# Fitting an antibody to the charged helices of a prefoldin subunit

A helical surface crowded with charged side chains poses a chemical problem: a binder must replace the water around those charges while covering the hydrophobic patches between them. This site, on prefoldin subunit alpha from a Candidatus Aenigmatarchaeota archaeon, presented that mixture to an antibody Fv. Structures and outcomes alike came from computational prediction, and none was confirmed by experiment.

Target sequence: MADKKELQEKALAYRILESRLEPMSKQRDLLLQRMAEIESTLESINELRRNKDEVLFPLGSTAYTFGKITSNKMIVEIGAGVALEKTPEEAAKILEERKNEVEDVIRKIQDQMVETANRLEILAPELESMVEGHENLEGG

Starting antibody: VH: EVQLVESGGGLVKPGGSLKLSCAASGFTLGFYHMSWVRQTPEKRLEWVAMIYSYDSSTYYPDSVKGRFTISRDNAKNTLYLQMSSLRSEDTAMYYCARLRQLYPFGYWGQGTLVTVSA VL: DIQMTQSPASQSASLGESVTITCLASQTILNQVAWYQQKPGKSPQLLIYAATKRADGVPSRFSGSGSGTKFSFKISSLQAEDFVSYYCQQYVSTYSTFGGGTKLEIK

Backbone model:
């Protein structure tokens, strides 16, 4: 009786801690994807600054054309349907700042995840030991 | 003592299907995230499937998405990888691996070989 | 996807020397880097995680360092059993990726 109640309490605690991690993990993965998009854009800006040759431009859907960059200005969207004309240097600076902001959020999420994960590390072996004695624990 | 034992590998023709199994012992499979990782003949390691312990969400890289399905049977303490539409580039040693959140692949099986050849 | 660029692809060294292997990530992965050893005919084995932490039972001659995008793995005072293959991995993302590997050969 006491052993079964303790098993149920620890299993519940484990599931609660997992449920806290799941949304953080999904948010982290979305922000990592955002980071990758920013990095790709920065690399494209730097490539255009170094290379004045013809490049492929998308027309939409599955079609492309060749073109050259004829302006030292870029259009950078800043939200709410607003876009600004910027030099490559100004655009890169804006994107670097956005990258740093995203990294800061990822770091904060990571710190919270570590705290919860450490508690799971303590509970997991305890539950595994108790499950050998009971056979009916349903996990996650 | 944690053990992971893969089985179900073999020779299969392109376009074919194969189901791999990973028998787990010494731990309860449902408390851990589980993964399949493959090693190509060129010795490159590639993660190919993940199943999360807490919501059973599954994840795949683009190279296998739509063709591979990871699943588990908690009653048998067994992990599976269903592979379909196999290609020659899927030829690899397939490893079952255990992890938890924020801890990488700490335990690996010995692998099962999949060869995709005409 | 986060690309891990591992170098060198192969390295020769003598017993008792030290070697360093590097991995570059295409974006920040904080400290979520692991290093694995793989002996011929065996599965990979975890040596280092969280960039710097040794897994249980791993000798102190193995060490890791770095943060952000550049990571190093060092073996001090090479032993005969150390001349095998090594891999880095980012696991900051559910979509984890590995470096291309480094084969360490005895001179």
């Amino acid at each position: 009786m006491a052993d079964k109640k303790e098993l149920q309490e620890k299993a519940l605690a484990y599931r609660i801690l997992e449920s806290r991690l799941e949304p953080m993990s999904k948010q982290r993965d979305l922000l990592l994807q955002r980071m990758a998009e920013i990095e790709s854009t920065l690399e494209s800006i730097n490539e255009l600054r170094r290379n004045k040759d013809e490049v492929l431009f998308p027309l939409g859907s599955t079609a492309y054309t060749f073109g050259k960059i004829t302006s030292n200005k870029m259009i950078v969207e800043i939200g709410a349907g607003v876009a600004l004309e910027k030099t490559p240097e100004e655009a890169a600076k804006i994107l670097e700042e956005r990258k740093n902001e995203v990294e800061d959020v990822i770091r904060k999420i990571q710190d919270q995840m570590v705290e919860t994960a450490n508690r799971l590390e303590i509970l997991a072996p305890e539950l595994e030991s108790m499950v050998e004695g009971h056979e009916n624990l349903e996990g996650g | 003592e944690v053990q992971l034992v893969e089985s179900g590998g073999g020779l299969v023709k392109p376009g074919g299907s194969l189901k791999l199994s990973c028998a787990a012992s010494g731990f309860t499979l449902g408390f851990y995230h589980m993964s399949w990782v493959r090693q190509t003949p060129e010795k490159r390691l590639e993660w190919v499937a993940m199943i999360y312990s807490y919501d059973s969400s599954t994840y795949y890289p683009d190279s296998v998405k739509g063709r591979f399905t990871i699943s588990r049977d908690n009653a048998k303490n067994t992990l599976y990888l269903q592979m379909s539409s196999l290609r020659s580039e899927d030829t690899a040693m397939y490893y079952c691996a255990r992890l938890r959140q924020l801890y990488p692949f700490g335990y690996w099986g010995q692998g099962t070989l999949v060869t995709v050849s005409a | 996807d986060i690309q891990m660029t591992q170098s060198p692809a192969s390295q020769s060294a003598s017993l008792g020397e030290s070697v360093t292997i590097t991995c570059l990530a295409s974006q920040t992965i904080l400290n979520q880097v692991a290093w694995y050893q793989q002996k011929p005919g065996k599965s990979p084995q975890l040596l280092i995680y969280a960039a710097t932490k040794r897994a249980d039972g791993v000798p102190s001659r193995f060490s890791g360092s770095g943060s952000g995008t550049k990571f190093s793995f060092k073996i001090s005072s090479l032993q005969a059993e150390d001349f095998v293959s090594y891999y880095c991995q980012q696991y900051v993302s559910t979509y984890s990726t590995f470096g291309g590997g480094t084969k360490l050969e005895i001179k």

Residues are numbered sequentially along each chain, without an antibody numbering scheme. Each step modified, and was compared with, the best design so far, called the reference.

## The heavy-chain loops and their light-chain neighbours

Step 1 combined heavy-chain F31Y with light-chain S93N and ranked worse. Y31 kept the phenylalanine's contacts with target Y14 and L127 and added E128, while light-chain position 93 remained peripheral. Elsewhere, heavy-chain Y103 gained a hydrogen bond to target N118, but heavy-chain Y52 lost its bond to S25, and light-chain contacts with E103 and R107 disappeared. These distant losses may have outweighed the gains.

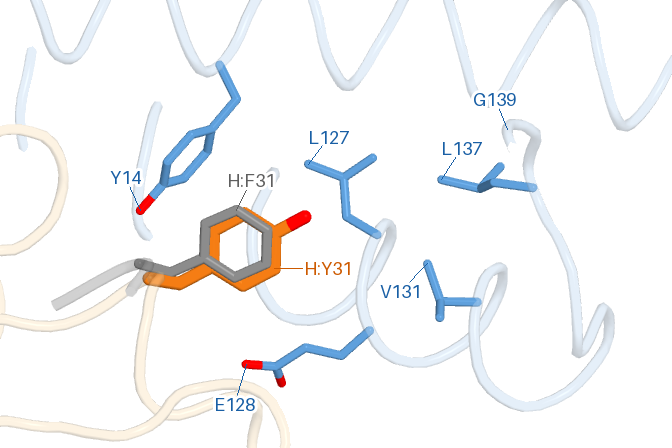
Heavy-chain F31Y near target Y14, L127 and E128, with the old side chain gray, the new one orange and target residues blue. Throughout, dashed lines are the polar contacts of just the one model drawn; the text goes by what most predictions agree on, which may be fewer bonds.

Step 2, heavy-chain T28Y and S53N, ranked about level. Y28 only grazed target E128 and N136, and N53 hydrogen-bonded to E18 as serine had, so the larger side chains added little.

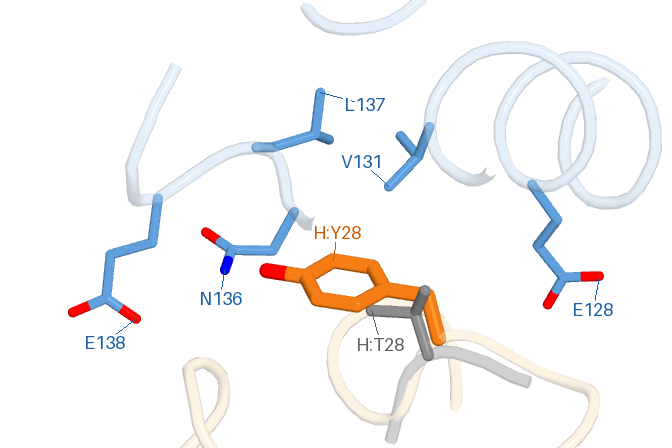
Heavy-chain T28Y beside target E128, V131 and N136.

In step 3, heavy-chain F31Y, Y52D and Y54H with light-chain L30I came out far behind in the prediction. The variant could not be placed reliably, leaving its contacts unknown. Y52 had hydrogen-bonded to target S25 and Y54 had rested against E18. An aspartate near target E22 might have been repelled, though no substitution was isolated.

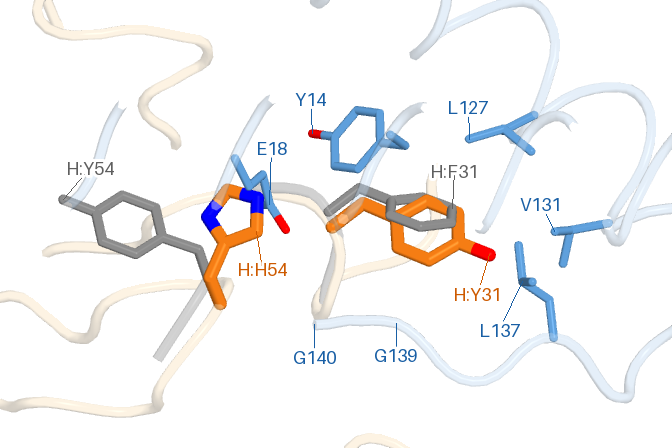
Heavy-chain F31Y and Y54H laid onto the reference pose near target Y14, E18 and L127.

Step 4 brought heavy-chain Y32K, Y54N and L102A together with light-chain Q27K and ranked far lower, with no dependable binding geometry. Shortening L102 plausibly sacrificed hydrophobic contact with target M113 and V114. Light-chain Q27's hydrogen bonds to the target backbone at L32 and A36 were also at stake.

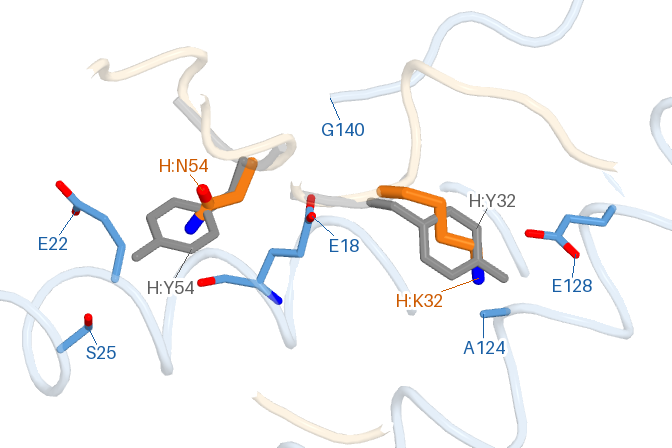
Heavy-chain Y54N and Y32K laid onto the reference pose near target E18, E22 and E128.

Step 5, heavy-chain F27Y and Y32N, left the ranking essentially unchanged. Position 27 stayed marginal. N32 gave up the ring's packing against target E128 but preserved the hydrogen bond, and light-chain T94 gained one to target R28. The ring at position 32 appeared dispensable.

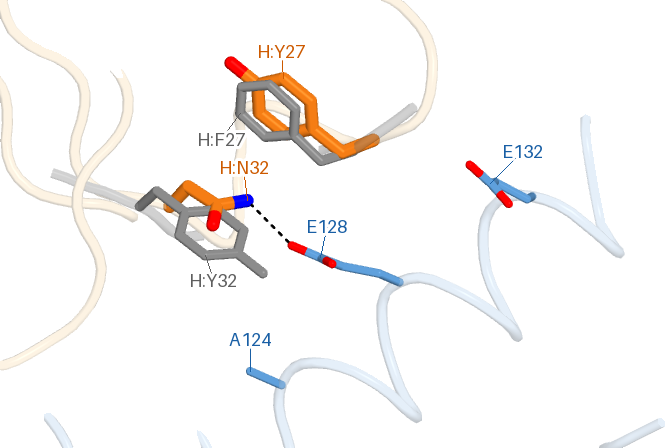
Heavy-chain Y32N and F27Y near target A124, E128 and E132.

With heavy-chain S53T, Y54R and R100P plus light-chain S93T, step 6 ranked far worse and yielded no trustworthy pose. Proline could not reproduce R100's salt bridge to target E121 and may have distorted CDR-H3, although the accompanying changes could also have contributed.

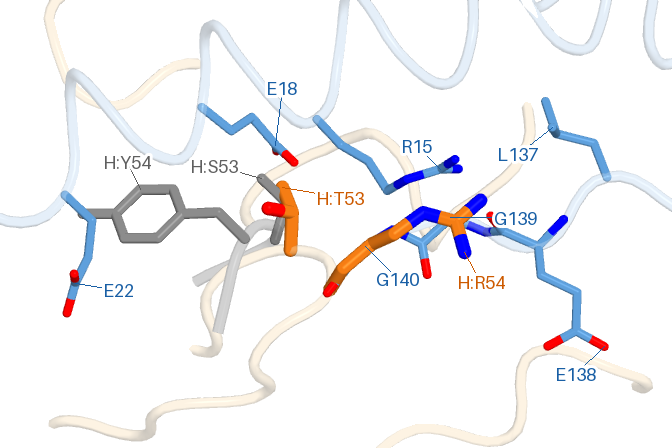
Heavy-chain Y54R and S53T laid onto the reference pose near target R15, E18 and E22.

In step 7, heavy-chain F31I and L102H made the modelled interaction much weaker. I31 lost target Y14 and L127, including the backbone hydrogen bond to Y14, and lay against A124 and E128 instead. H102 kept target V114 but exchanged M113 for A117. Heavy-chain Y32 also lost its bond to E128, while heavy-chain T28 gained one. A smaller residue at 31 and a more polar one at 102 probably suited these hydrophobic patches less well.

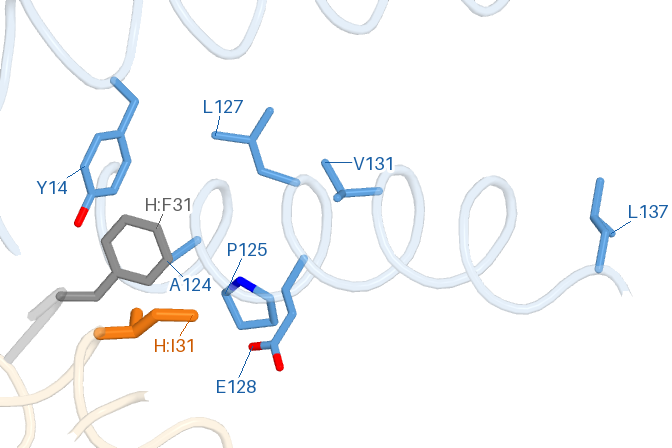
Heavy-chain F31I among target Y14, A124, L127 and E128.

## CDR-H2 and the flanking contacts

Step 8, heavy-chain Y52W and Y54M, ranked better. W52 traded the hydrogen bond to target S25 for packing across L21, E22 and S25. Flexible M54 extended beyond E18 to reach Y14 and R15. Heavy-chain S57 and T28 gained hydrogen bonds to target E22 and E128 respectively, while heavy-chain Q101 lost contact with L21. Broader coverage of the helix probably helped, since even charged side chains offer nonpolar stems to lean on. Both substitutions entered the reference.

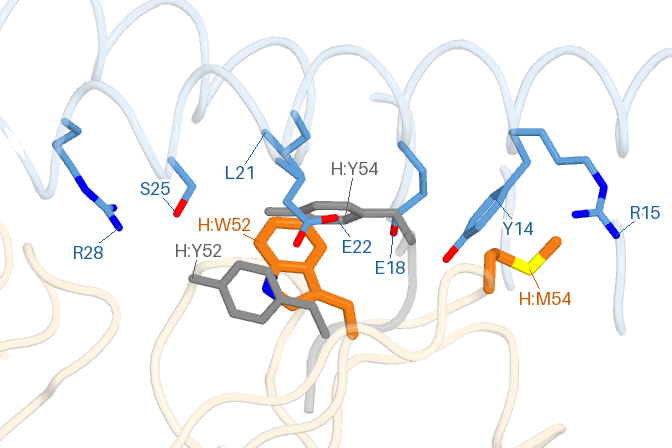
Heavy-chain Y52W and Y54M against target Y14, R15, E18, L21, E22 and S25.

Step 9 paired heavy-chain T28K, W52K and L102F with light-chain V92W and fell far behind in the prediction. No reliable complex emerged. Lysine removed the broad ring at 52, while aromatics at heavy-chain 102 and light-chain 92 may have crowded spaces that leucine and valine had fitted.

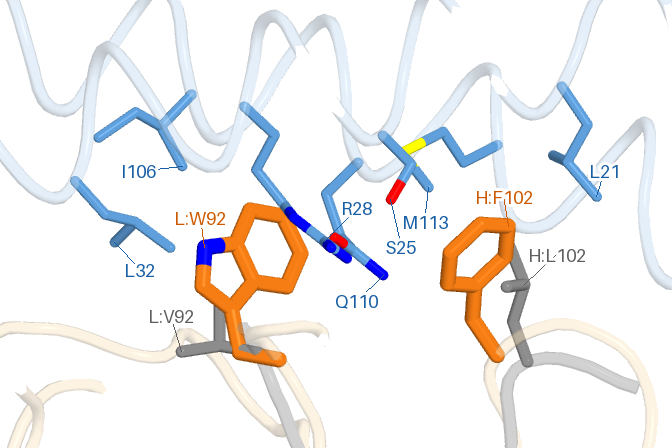
Heavy-chain L102F and light-chain V92W laid onto the reference pose near target L21, R28, L32 and M113.

Step 10, heavy-chain Y59D and light-chain L30M, ranked lower. D59 replaced a hydrogen bond to target E22 with a salt bridge to K26, and M30 touched target I106, R107 and Q110 just as leucine had. These contacts did not clearly explain the decline, but a new salt bridge was evidently no guarantee of improvement.

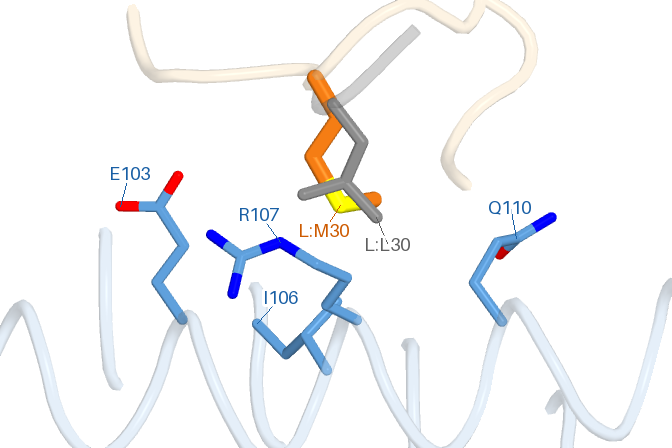
Light-chain L30M beside target E103, I106, R107 and Q110.

Light-chain L30R and V92Y, in step 11, ranked far worse, and the antibody's placement became uncertain. Arginine put a positive charge where leucine had touched target R107, and tyrosine added bulk where valine had met target L32. Either repulsion or crowding could have been responsible.

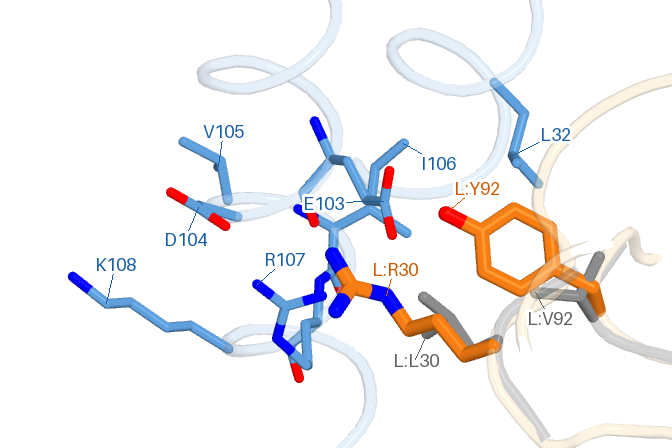
Light-chain L30R and V92Y laid onto the reference pose near target L32, I106 and R107.

In step 12, heavy-chain W52F and R100S weakened the modelled interaction. The smaller ring kept target E22 but no longer covered L21 or S25. S100 offered E121 a hydrogen bond in place of arginine's salt bridge and packing, and heavy-chain M54 lost contact with target R15. Reduced coverage and lost charge pairing were both plausible causes.

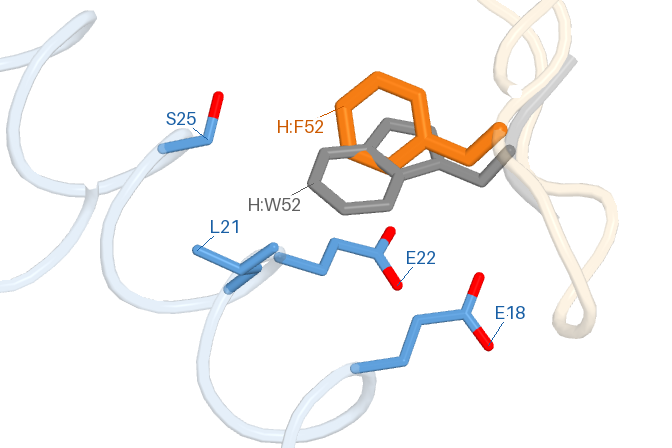
Heavy-chain W52F beside target L21, E22 and S25.

## CDR-H1 and the two CDR3 loops

Step 13 combined heavy-chain T28L, G30R and Y32R with light-chain V92I and came out ahead in the prediction. L28 kept the backbone hydrogen bond to target E128 and reached hydrophobic V131. R32 replaced tyrosine's hydrogen bond and packing with a salt bridge to E128, whereas R30 made no persistent contact. Light-chain I92 retained its backbone bond to target R28 and spread its packing from L32 to R28 and Q110. Heavy-chain F31 also reached V131, and heavy-chain H33 bonded to E18. Extending contacts while preserving backbone bonds probably helped, though individual credit could not be assigned. All four substitutions were carried forward.

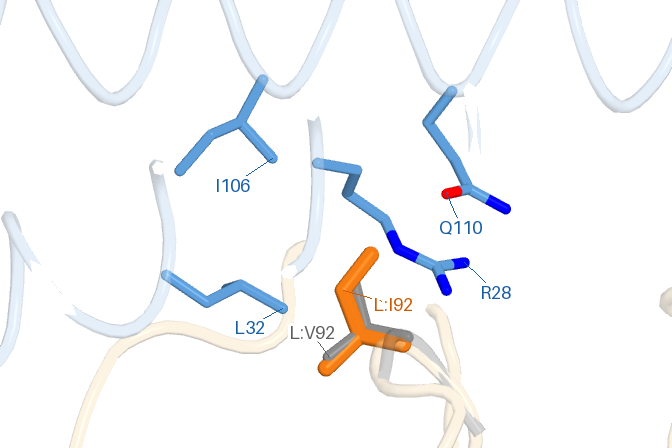
Light-chain V92I among target R28, L32, I106 and Q110.

Step 14, heavy-chain D55S and Y103D, ranked about the same and was not adopted. D55 had lacked a stable contact, whereas S55 hydrogen-bonded to target E18 and E22. D103 lost the tyrosine's contact with target V114, so gain and loss may have cancelled.

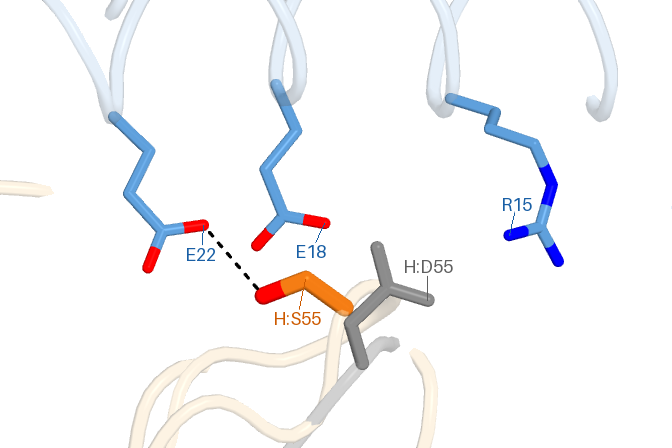
Heavy-chain D55S near target R15, E18 and E22.

Step 15, heavy-chain R32Y and H33Y with light-chain I92L and S93P, ranked far lower and produced no credible pose. It removed the charge paired with target E128 and replaced the histidine bonded to E18. Because Y32 had been tolerated earlier, bulk at heavy-chain 33 or an altered light-chain CDR3 shape seemed likelier explanations.

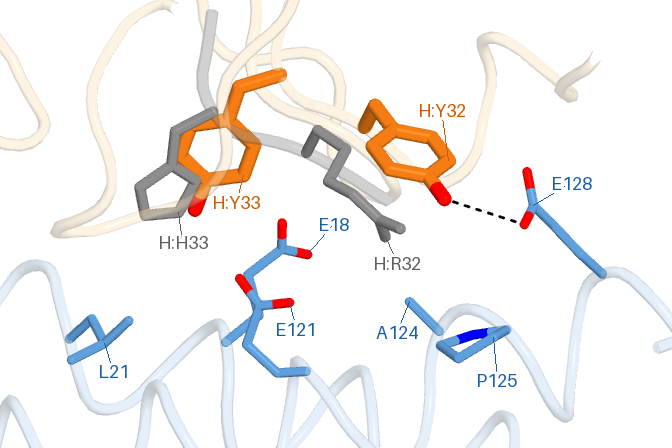
Heavy-chain R32Y and H33Y laid onto the reference pose near target E18, E121 and E128.

## The whole interface

The best design was that of step 13, carrying heavy-chain T28L, G30R, Y32R, Y52W and Y54M and light-chain V92I. It ranked far above the start, with a confidently predicted interface.

Final antibody: VH: EVQLVESGGGLVKPGGSLKLSCAASGFLLRFRHMSWVRQTPEKRLEWVAMIWSMDSSTYYPDSVKGRFTISRDNAKNTLYLQMSSLRSEDTAMYYCARLRQLYPFGYWGQGTLVTVSA VL: DIQMTQSPASQSASLGESVTITCLASQTILNQVAWYQQKPGKSPQLLIYAATKRADGVPSRFSGSGSGTKFSFKISSLQAEDFVSYYCQQYISTYSTFGGGTKLEIK

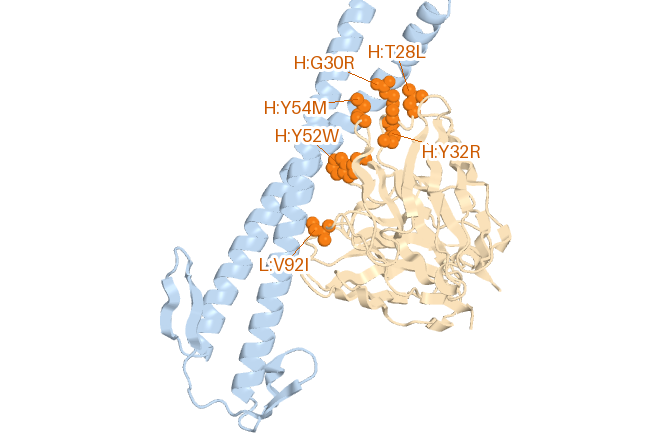
The final complex, with the target pale blue, the antibody pale orange and side chains that differ from the start as orange spheres.

The predictions favored well-fitted hydrophobic side chains interspersed with partners for the target's glutamates. Heavy-chain F31 and L28 covered the target patch of Y14, L127 and V131. Heavy-chain W52 lay across L21 and its neighbours, M54 reached Y14 and R15, and L102 met M113, V114 and A117. Heavy-chain R32 and R100 supplied positive charge to E128 and E121, while H33, S53, S57 and Y59 provided hydrogen bonds to E18 or E22.

On the light chain, the predictions favored aliphatic L30 against target R107 and Q110 and β-branched I92 against R28 and L32. Polar light-chain Q27, Q32 and T94 bonded to the target's L32 backbone, Q110 and D29 respectively.

They disfavored variants that replaced heavy-chain F31, R100 or L102, put a charge at heavy-chain 52 or light-chain 30, or introduced an aromatic at light-chain 92 or a proline in either CDR3. Because every substitution was tested alongside others, these preferences remained inferences about individual positions.